# Fitting a nanobody to a charged, aromatic patch of a DUF2158 protein

How does a binder recognize a surface where opposite charges sit side by side? On the DUF2158 domain-containing protein from Adhaeribacter rhizoryzae, the site in question mixes acidic side chains, an arginine and tyrosines on β-strands and nearby loops. A charge that suits one neighbour may repel the next, and any polar group pulled out of water needs a new partner.

Target sequence: MLPCYYLPSSTALNFLLTNFYFKNMPKNFKTGDSVILKSGNKMMTVDYLTKTGLYNCRWYEGMALKEATFNPEDLLLKNRKHG

Starting nanobody: QVQLVESGGGLVQAGGSLRLSCAASGRTFSRYDMGWFRQAPGKERESVAAIERLSGSTHYADSVKGRFTISRDNSKNTVYLQMNSLKPEDTAVYYCAAISSGRTRDWKNAPYWGQGTQVTVSS

The two are predicted to dock like this:
């Protein structure tokens, strides 16, 4: 969500928007969130946040459970279930 | 820590149906993916079905797709396996298993297993 504030010059606004959003996009996914890679269409479930700031995500291929870690900047929230 | 107890096994004729239950005791049942596995005599334990903790998404071995349905009821701390169109090759001890979030492991190393319930399908 873009902040609603006094708009400086268009160059400064573009810098603020790009840097603020990339650095301040929600990166605090929750365990159980359904996420997808921005570059793909694989639906995954967030498992946990690692010590290095990456999210461990899980998905199934048949009965095979797969996992990998992803940069939060590469993920999009697709669905979050309320408890 | 969670304890799992399977029930509902028995002897059934081919083509019949049976419903297995796995009752979990523990504080956080809803935080576990649940799965059903089976082991026939002389064979390795194989996966049958899994249901994801929050999404409720289900996954099945090819050998049981269309015949078996996994479900869960978090209010009763129970996971079910409805088995229809049973075949003699479905004869096995059926186990339920749980794998927790934050300690992701393959199902082979799942930390919680039940004691198993025998299903025998006669021709």
């Amino acid at each position: 969500m873009l902040p609603c504030y006094y708009l400086p010059s268009s160059t400064a606004l573009n810098f603020l928007l790009t840097n603020f959003y990339f650095k301040n996009m929600p990166k605090n996914f929750k365990t159980g969130d359904s996420v997808i890679l921005k570059s793909g269409n694989k639906m995954m479930t967030v498992d946990y946040l690692t010590k290095t700031g990456l999210y461990n995500c899980r998905w199934y291929e048949g009965m095979a459970l797969k996992e990998a870690t992803f940069n939060p900047e590469d993920l999009l929230l697709k669905n979050r279930k309320h408890g | 820590q969670v304890q799992l107890v399977e029930s509902g096994g028995g002897l059934v004729q081919a083509g019949g149906s049976l419903r297995l239950s796995c009752a979990a005791s523990g504080r956080t049942f809803s935080r576990y993916d649940m799965g059903w596995f089976r082991q026939a005599p002389g064979k390795e334990r194989e996966s049958v079905a899994a249901i994801e903790r929050l999404s409720g998404s289900t996954h099945y071995a090819d050998s049981v797709k269309g015949r078996f349905t996994i479900s869960r009821d978090n209010s009763k701390n129970t996971v079910y396996l409805q088995m229809n169109s049973l075949k003699p090759e479905d004869t096995a001890v059926y186990y339920c298993a749980a794998i927790s979030s934050g300690r992701t492991r393959d199902w082979k190393n799942a930390p919680y297993w039940g004691q198993g319930t025998q299903v025998t399908v006669s021709s």

Every structure and every effect on binding here comes from computation, with nothing measured in an experiment. Residues are numbered sequentially along each chain, not by an antibody scheme. Each step mutates the running best, initially the starting nanobody.

## Step 1: G56K

The starting design has no reliable placement on the target, so G56 in CDR2 has no known partner. What does a lysine do here?

Prediction: Binding is essentially unchanged. The placement stays uncertain, and the mutation is not kept.

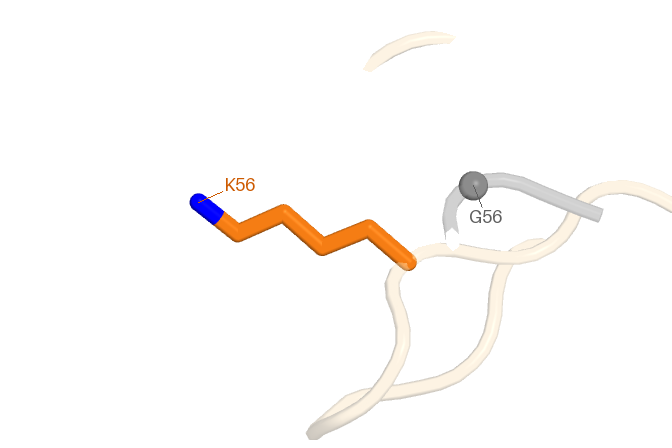
G56K, with no target residue near enough to draw; close-ups show old side chains in gray, new ones in orange and target residues in blue. Dashes in these pictures mark polar contacts in a single prediction; the text counts only contacts that most of the models share.

## Step 2: D33I, R53Q and I99D

Still without contacts to guide us, what if CDR1 loses an acid, CDR2 loses a positive charge and CDR3 gains an acid?

Prediction: The trio comes out behind and is dropped. Neither design settles on the target, so contacts cannot explain the difference.

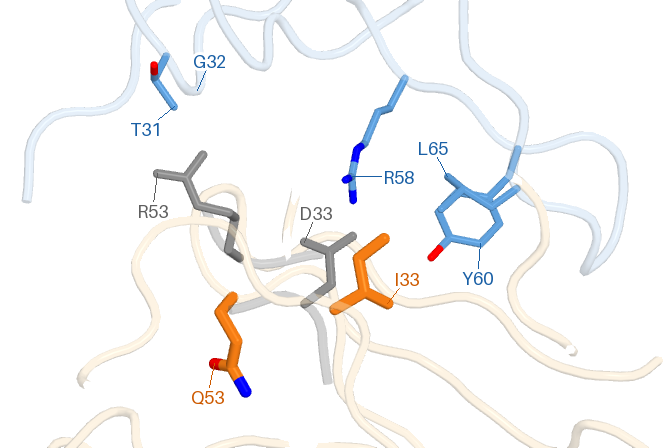
D33I and R53Q, with target T31, G32, R58, Y60 and L65.

## Step 3: F29V, S55T and T104D

These positions also lack assigned contacts. What comes of a smaller hydrophobic residue in CDR1, an extra methyl group in CDR2 and an acid in CDR3?

Prediction: Binding is stronger, and this becomes the running best. The nanobody now has a defined position, with T55 against target T45 and making a backbone hydrogen bond to target K81. V29 and D104 make no lasting contact, but they could shape their loops, so the credit belongs to the set.

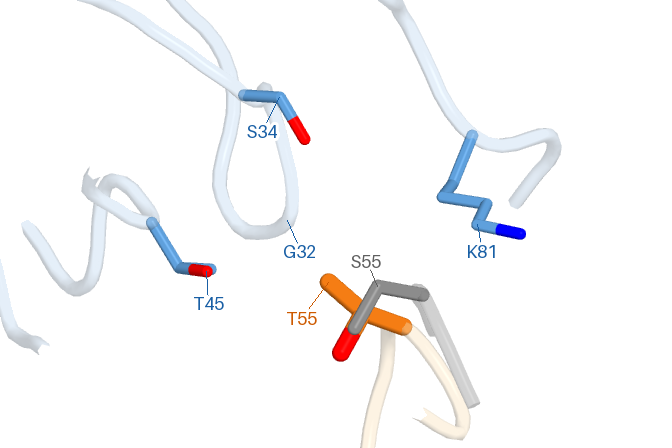
S55T, with target G32, S34, T45 and K81.

## Step 4: S101R

S101 in CDR3 only grazes target D47. How does an arginine fare near that acid?

Prediction: Affinity stays about level, and serine remains. R101 finds no steady partner, while binder R105 loses its packing and salt bridge with target E67. Placing opposite charges near each other evidently does not ensure that they pair.

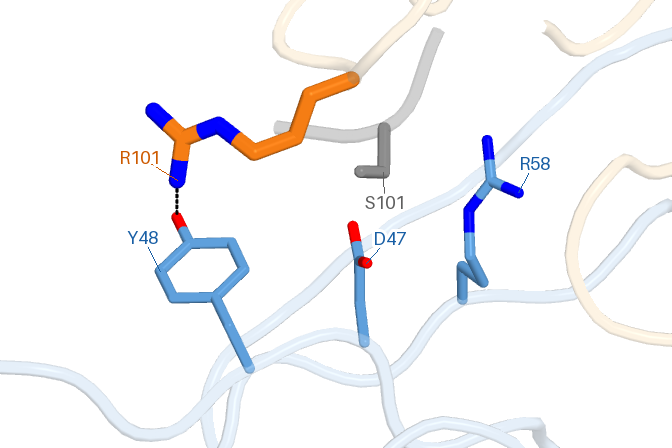
S101R, with target D47, Y48 and R58.

## Step 5: D33S

D33 in CDR1 forms a salt bridge with target R58 and a hydrogen bond to target Y60. What happens with serine, small and polar but uncharged?

Prediction: Binding is far weaker, so D33 stays. The nanobody no longer has a dependable placement, probably because a hydroxyl cannot replace the carboxylate's charge pairing with R58.

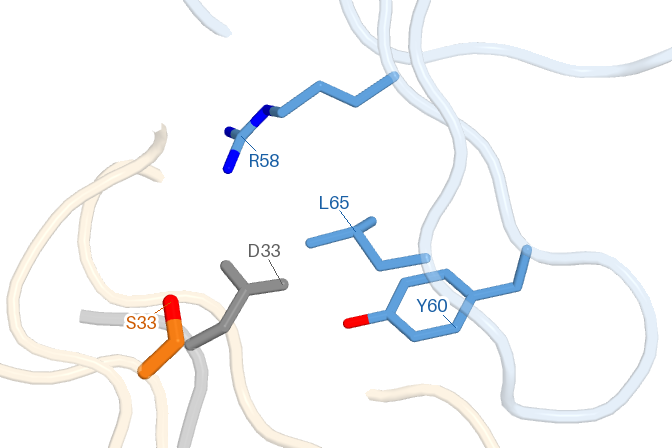
D33S, with target R58, Y60 and L65.

## Step 6: R105K

R105 in CDR3 hydrogen-bonds to target Y48 and lies against target E67, forming a salt bridge. Does the kind of positive side chain matter?

Prediction: The swap is harmless, but brings no gain and is not kept. Lysine retains the E67 contacts without the bond to Y48, and binder R53 loses its salt bridge to target D47. Neither lost interaction appears essential.

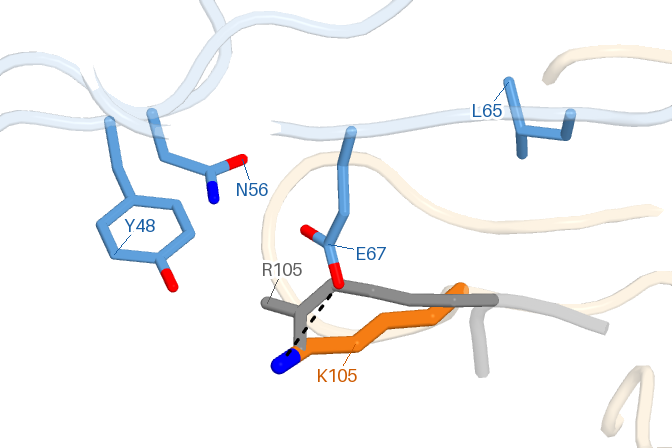
R105K, with target Y48, N56, L65 and E67.

## Step 7: D33N, R53L and R105N

Binder D33, R53 and R105 pair with target R58, D47 and E67, respectively, although R53 also sits near the like charge of R58. What if all three become neutral?

Prediction: The combination is very harmful and is discarded. No clear binding arrangement survives. The charge pairs probably matter collectively, though after step 5 the change at position 33 alone might account for the loss.

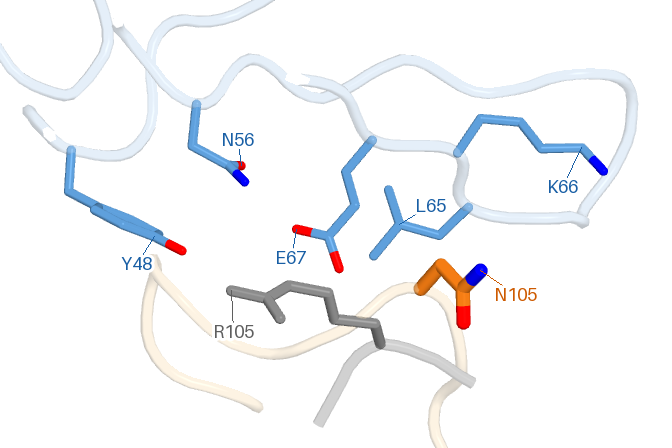
R105N, with target Y48, L65 and E67.

## Step 8: T55D, R105F and W107I

T55 touches target T45 and K81, R105 engages target Y48 and E67, and W107 brushes target Y60 and M63. What follows from an acid in CDR2 and two hydrophobic replacements in CDR3?

Prediction: Affinity is lower, and the running best stands. The modelled complex is too uncertain to show which mutation is responsible.

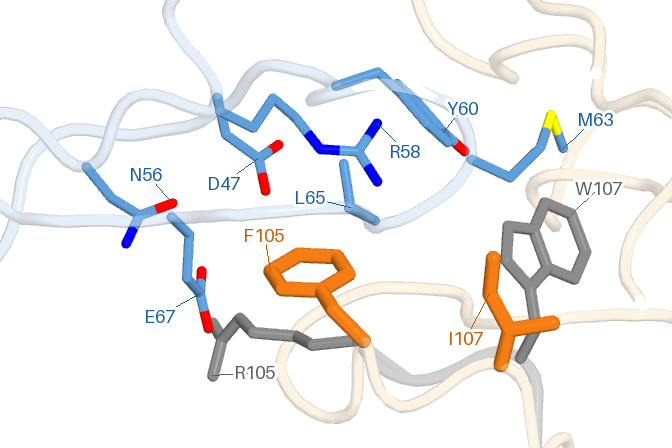
R105F and W107I, with target residues including Y60, M63, L65 and E67.

## Step 9: L54D

L54 in CDR2 rests on target T31 and G32. How does the site respond when this hydrophobic residue becomes an acid?

Prediction: The two designs come out about even, and leucine stays. D54 contacts target G32 and K81 and forms a salt bridge with target R58. Meanwhile, binder R53 settles against R58 and loses its bridge to target D47, so gain and loss may cancel.

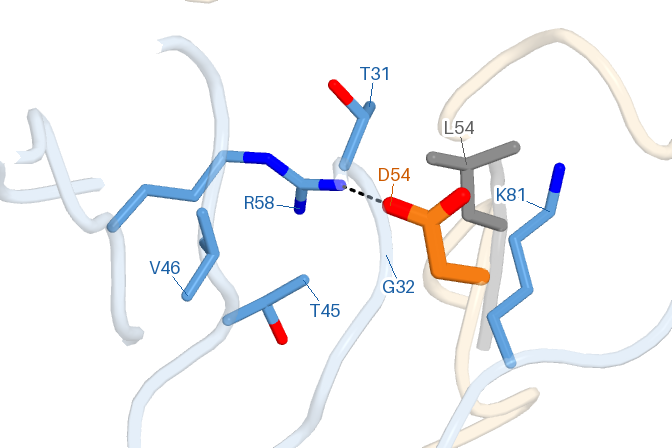
L54D, with target T31, G32, R58 and K81.

## Step 10: A50F, L54H and S101P

A50 lies against target Y60, L54 against target T31 and G32, and S101 just reaches target D47. What do phenylalanine, histidine and proline do in their places?

Prediction: This variant falls far behind and is dropped. It has no settled position on the target. Crowding at Y60, a poorly fitting histidine or a proline-constrained CDR3 could each contribute, and this step cannot separate them.

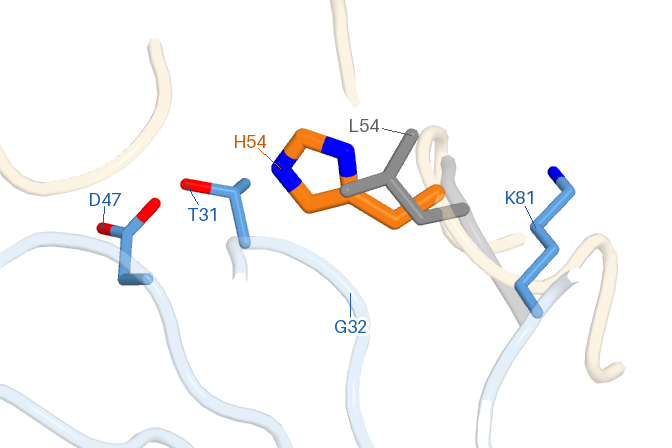
L54H, with target T31, G32, D47 and K81.

## Step 11: E52V

E52 in CDR2 leans on target Y60. How does a nonpolar valine compare beside that aromatic ring?

Prediction: Valine is harmful and is not carried forward. The complex becomes uncertain, which suggests that this position supplies more than packing, perhaps a negative charge near target R58.

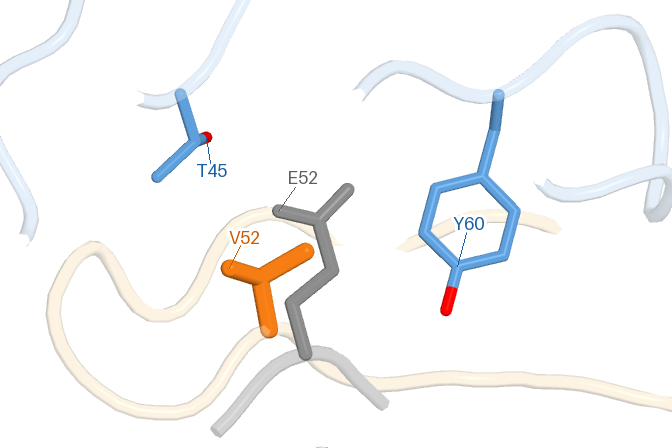
E52V, with target T45 and Y60.

## Step 12: R105I

Return to R105, with its hydrogen bond to target Y48 and salt bridge to target E67. What happens with isoleucine, which can form neither?

Prediction: Binding hardly changes, and arginine remains. I105 nestles against target L65 and E67, so nonpolar contact plausibly compensates. An exposed salt bridge often contributes little, because water already satisfies both charges.

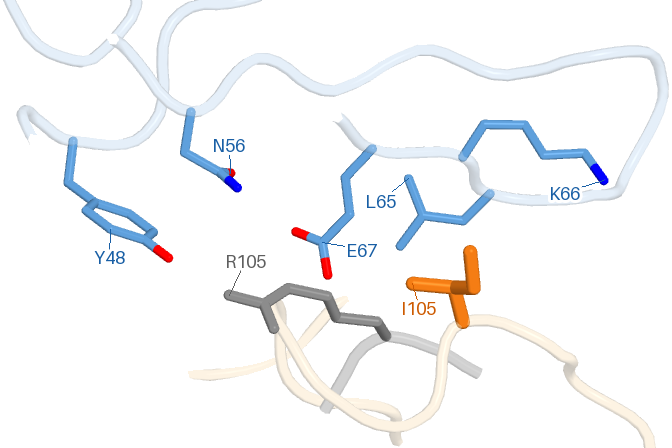
R105I, with target Y48, L65 and E67.

## Step 13: R53D

R53 in CDR2 pairs with target D47 but lies close to the positive target R58. Which way does reversing its charge tip the balance?

Prediction: Binding is weaker, so R53 is retained. The mutant cannot be placed reliably. Since the D47 bridge disappears at no net cost in steps 6 and 9, repulsion between the new acid and D47 may matter more than the missing bridge.

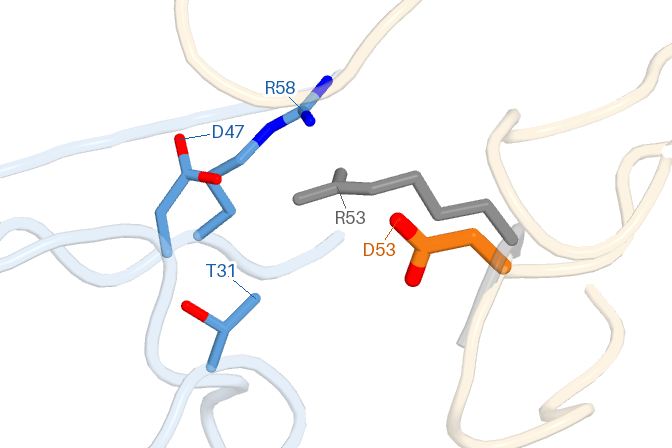
R53D, with target T31, D47 and R58.

## Step 14: T55N

T55 sits against target T45 and makes a backbone hydrogen bond to target K81. What does asparagine's amide change?

Prediction: The mutation is harmless, with no advantage, and threonine stays. N55 trades those contacts for a hydrogen bond to T45, while binder S101 gains one to target D47. The exchange seems roughly even.

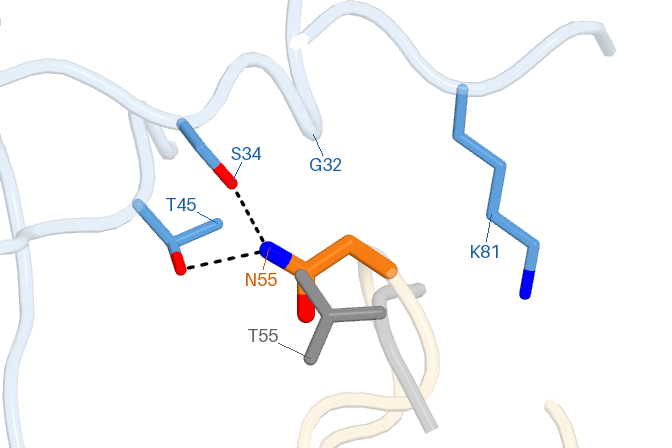
T55N, with target G32, S34, T45 and K81.

## Step 15: G102K

G102 in CDR3 makes only glancing contact with target D47 and Y48. What comes of adding a long, positive side chain?

Prediction: Affinity is much the same, and glycine is kept. K102 lies along Y48 without forming a salt bridge to D47. The added contact may only repay the cost of ordering a flexible side chain.

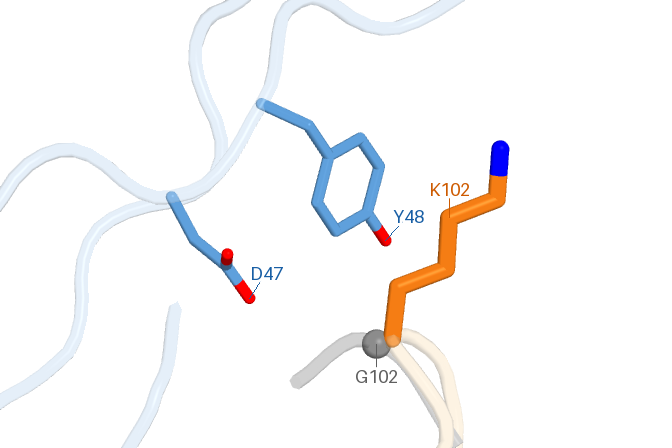
G102K, with target D47 and Y48.

## Step 16: E52D

E52 still rests against target Y60. What if it keeps its charge but becomes one methylene shorter?

Prediction: Aspartate comes out ahead and joins the running best. D52 keeps the contact with Y60, adds a hydrogen bond to it and forms a salt bridge with target R58. Nearby, binder L54 exchanges target T31 for R58, while binder D33 loses its hydrogen bond to Y60 and binder A50 its packing there. The shorter acid probably holds its carboxylate where it can serve both R58 and Y60.

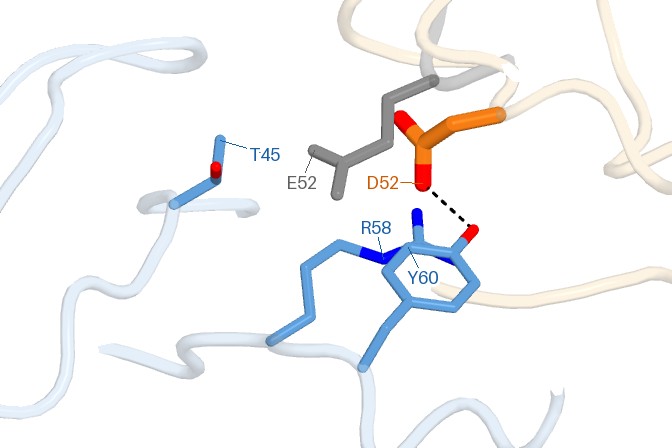
E52D, with target T45, R58 and Y60.

## Step 17: L54K

L54 now lies against target T45, D47 and R58. How does lysine fare with both an acid and a base as neighbours?

Prediction: Affinity is far lower, and the mutation is rejected. No well-defined complex remains. Because an acid is tolerated here in step 9, albeit before E52D, repulsion from R58 is a likelier cause than charge as such.

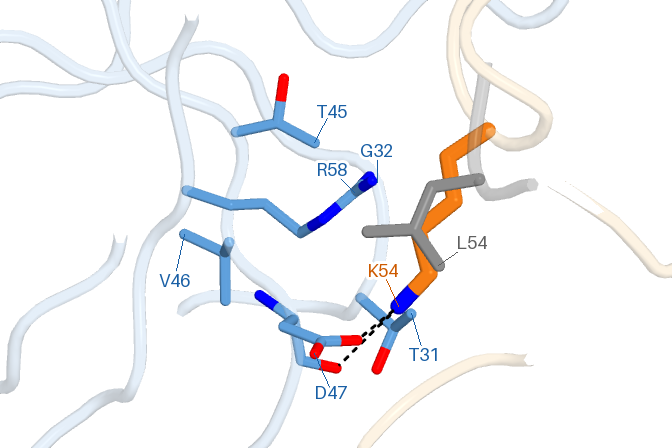
L54K, with target T31, T45, D47 and R58.

## Step 18: D52E, T55K and S101D

D52 engages target R58 and Y60, T55 touches target T45, and S101 skims R58. What if glutamate returns, together with a lysine in CDR2 and an acid in CDR3?

Prediction: Together they weaken binding, and none is kept. E52 bridges to R58 and touches Y60, but the hydrogen bond to Y60 passes to binder D33, and binder A50 regains its contact there. K55 stays against T45 and hydrogen-bonds to target S34, while D101 grazes target D47. Undoing step 16 or bringing two acids together may be costly, but the contacts do not settle the cause.

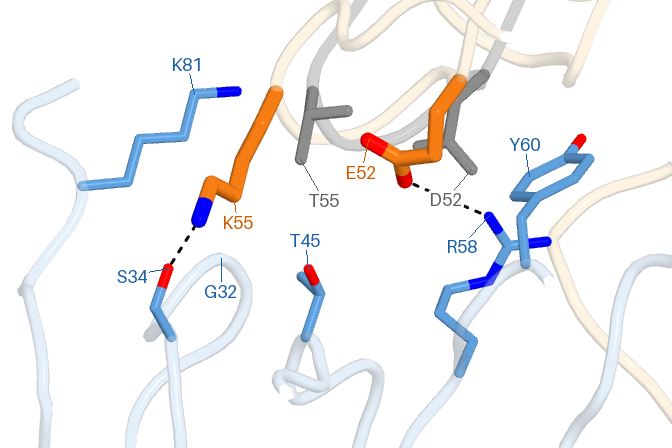
D52E and T55K, with target S34, T45, R58 and Y60.

## Step 19: L54I

L54 contacts target T45, D47 and R58. What happens with isoleucine, which has the same atoms but branches nearer the backbone?

Prediction: The mutation is helpful and enters the running best. I54 keeps those neighbours and also reaches target T31, while binder S101 gains a hydrogen bond to R58. The different branching probably fits this surface more closely without disturbing its charges.

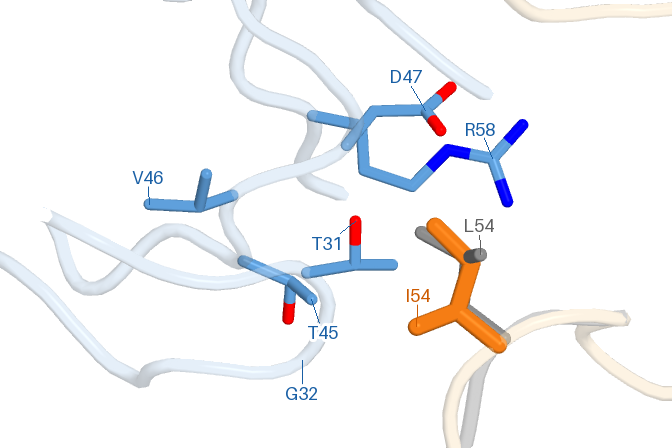
L54I, with target T31, T45, D47 and R58.

## The resulting design

The overall best carries F29V, E52D, L54I, S55T and T104D. Its predicted binding is far stronger than that of the start, and its interface is modelled with confidence.

Final nanobody: QVQLVESGGGLVQAGGSLRLSCAASGRTVSRYDMGWFRQAPGKERESVAAIDRITGSTHYADSVKGRFTISRDNSKNTVYLQMNSLKPEDTAVYYCAAISSGRDRDWKNAPYWGQGTQVTVSS

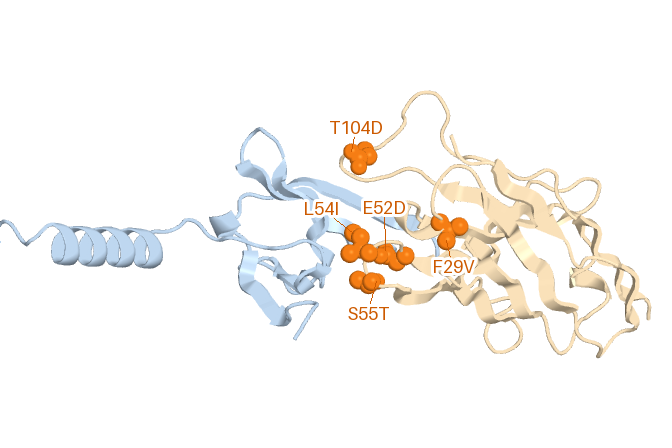
The whole final complex, with the target in pale blue, the binder in pale orange and side chains that differ from the start as orange spheres.

## What does this target want from a binder?

Above all, the predictions favor acids facing target R58 and Y60. Binder D33 and D52 both pair with the arginine, and D52 also hydrogen-bonds to the tyrosine. At position 52, aspartate is preferred to glutamate, and glutamate to valine.

Beside this core, they favor isoleucine at binder position 54, against target T31, T45, D47 and R58, and arginine over aspartate at 53, opposite D47. Either threonine or asparagine suits position 55, next to target T45.

The CDR3 contacts look more forgiving. Position 105 accepts arginine, lysine or isoleucine beside target E67, and extra positive charge at 101 or 102 brings no predicted gain. Binder S47, H59 and R103 touch target M63, Y60 and Y48, respectively, but their preferences are untested.

The predictions argue against replacing the acids at binder positions 33 and 52 with neutral residues, reversing the charge at 53, or putting lysine at 54, next to target R58.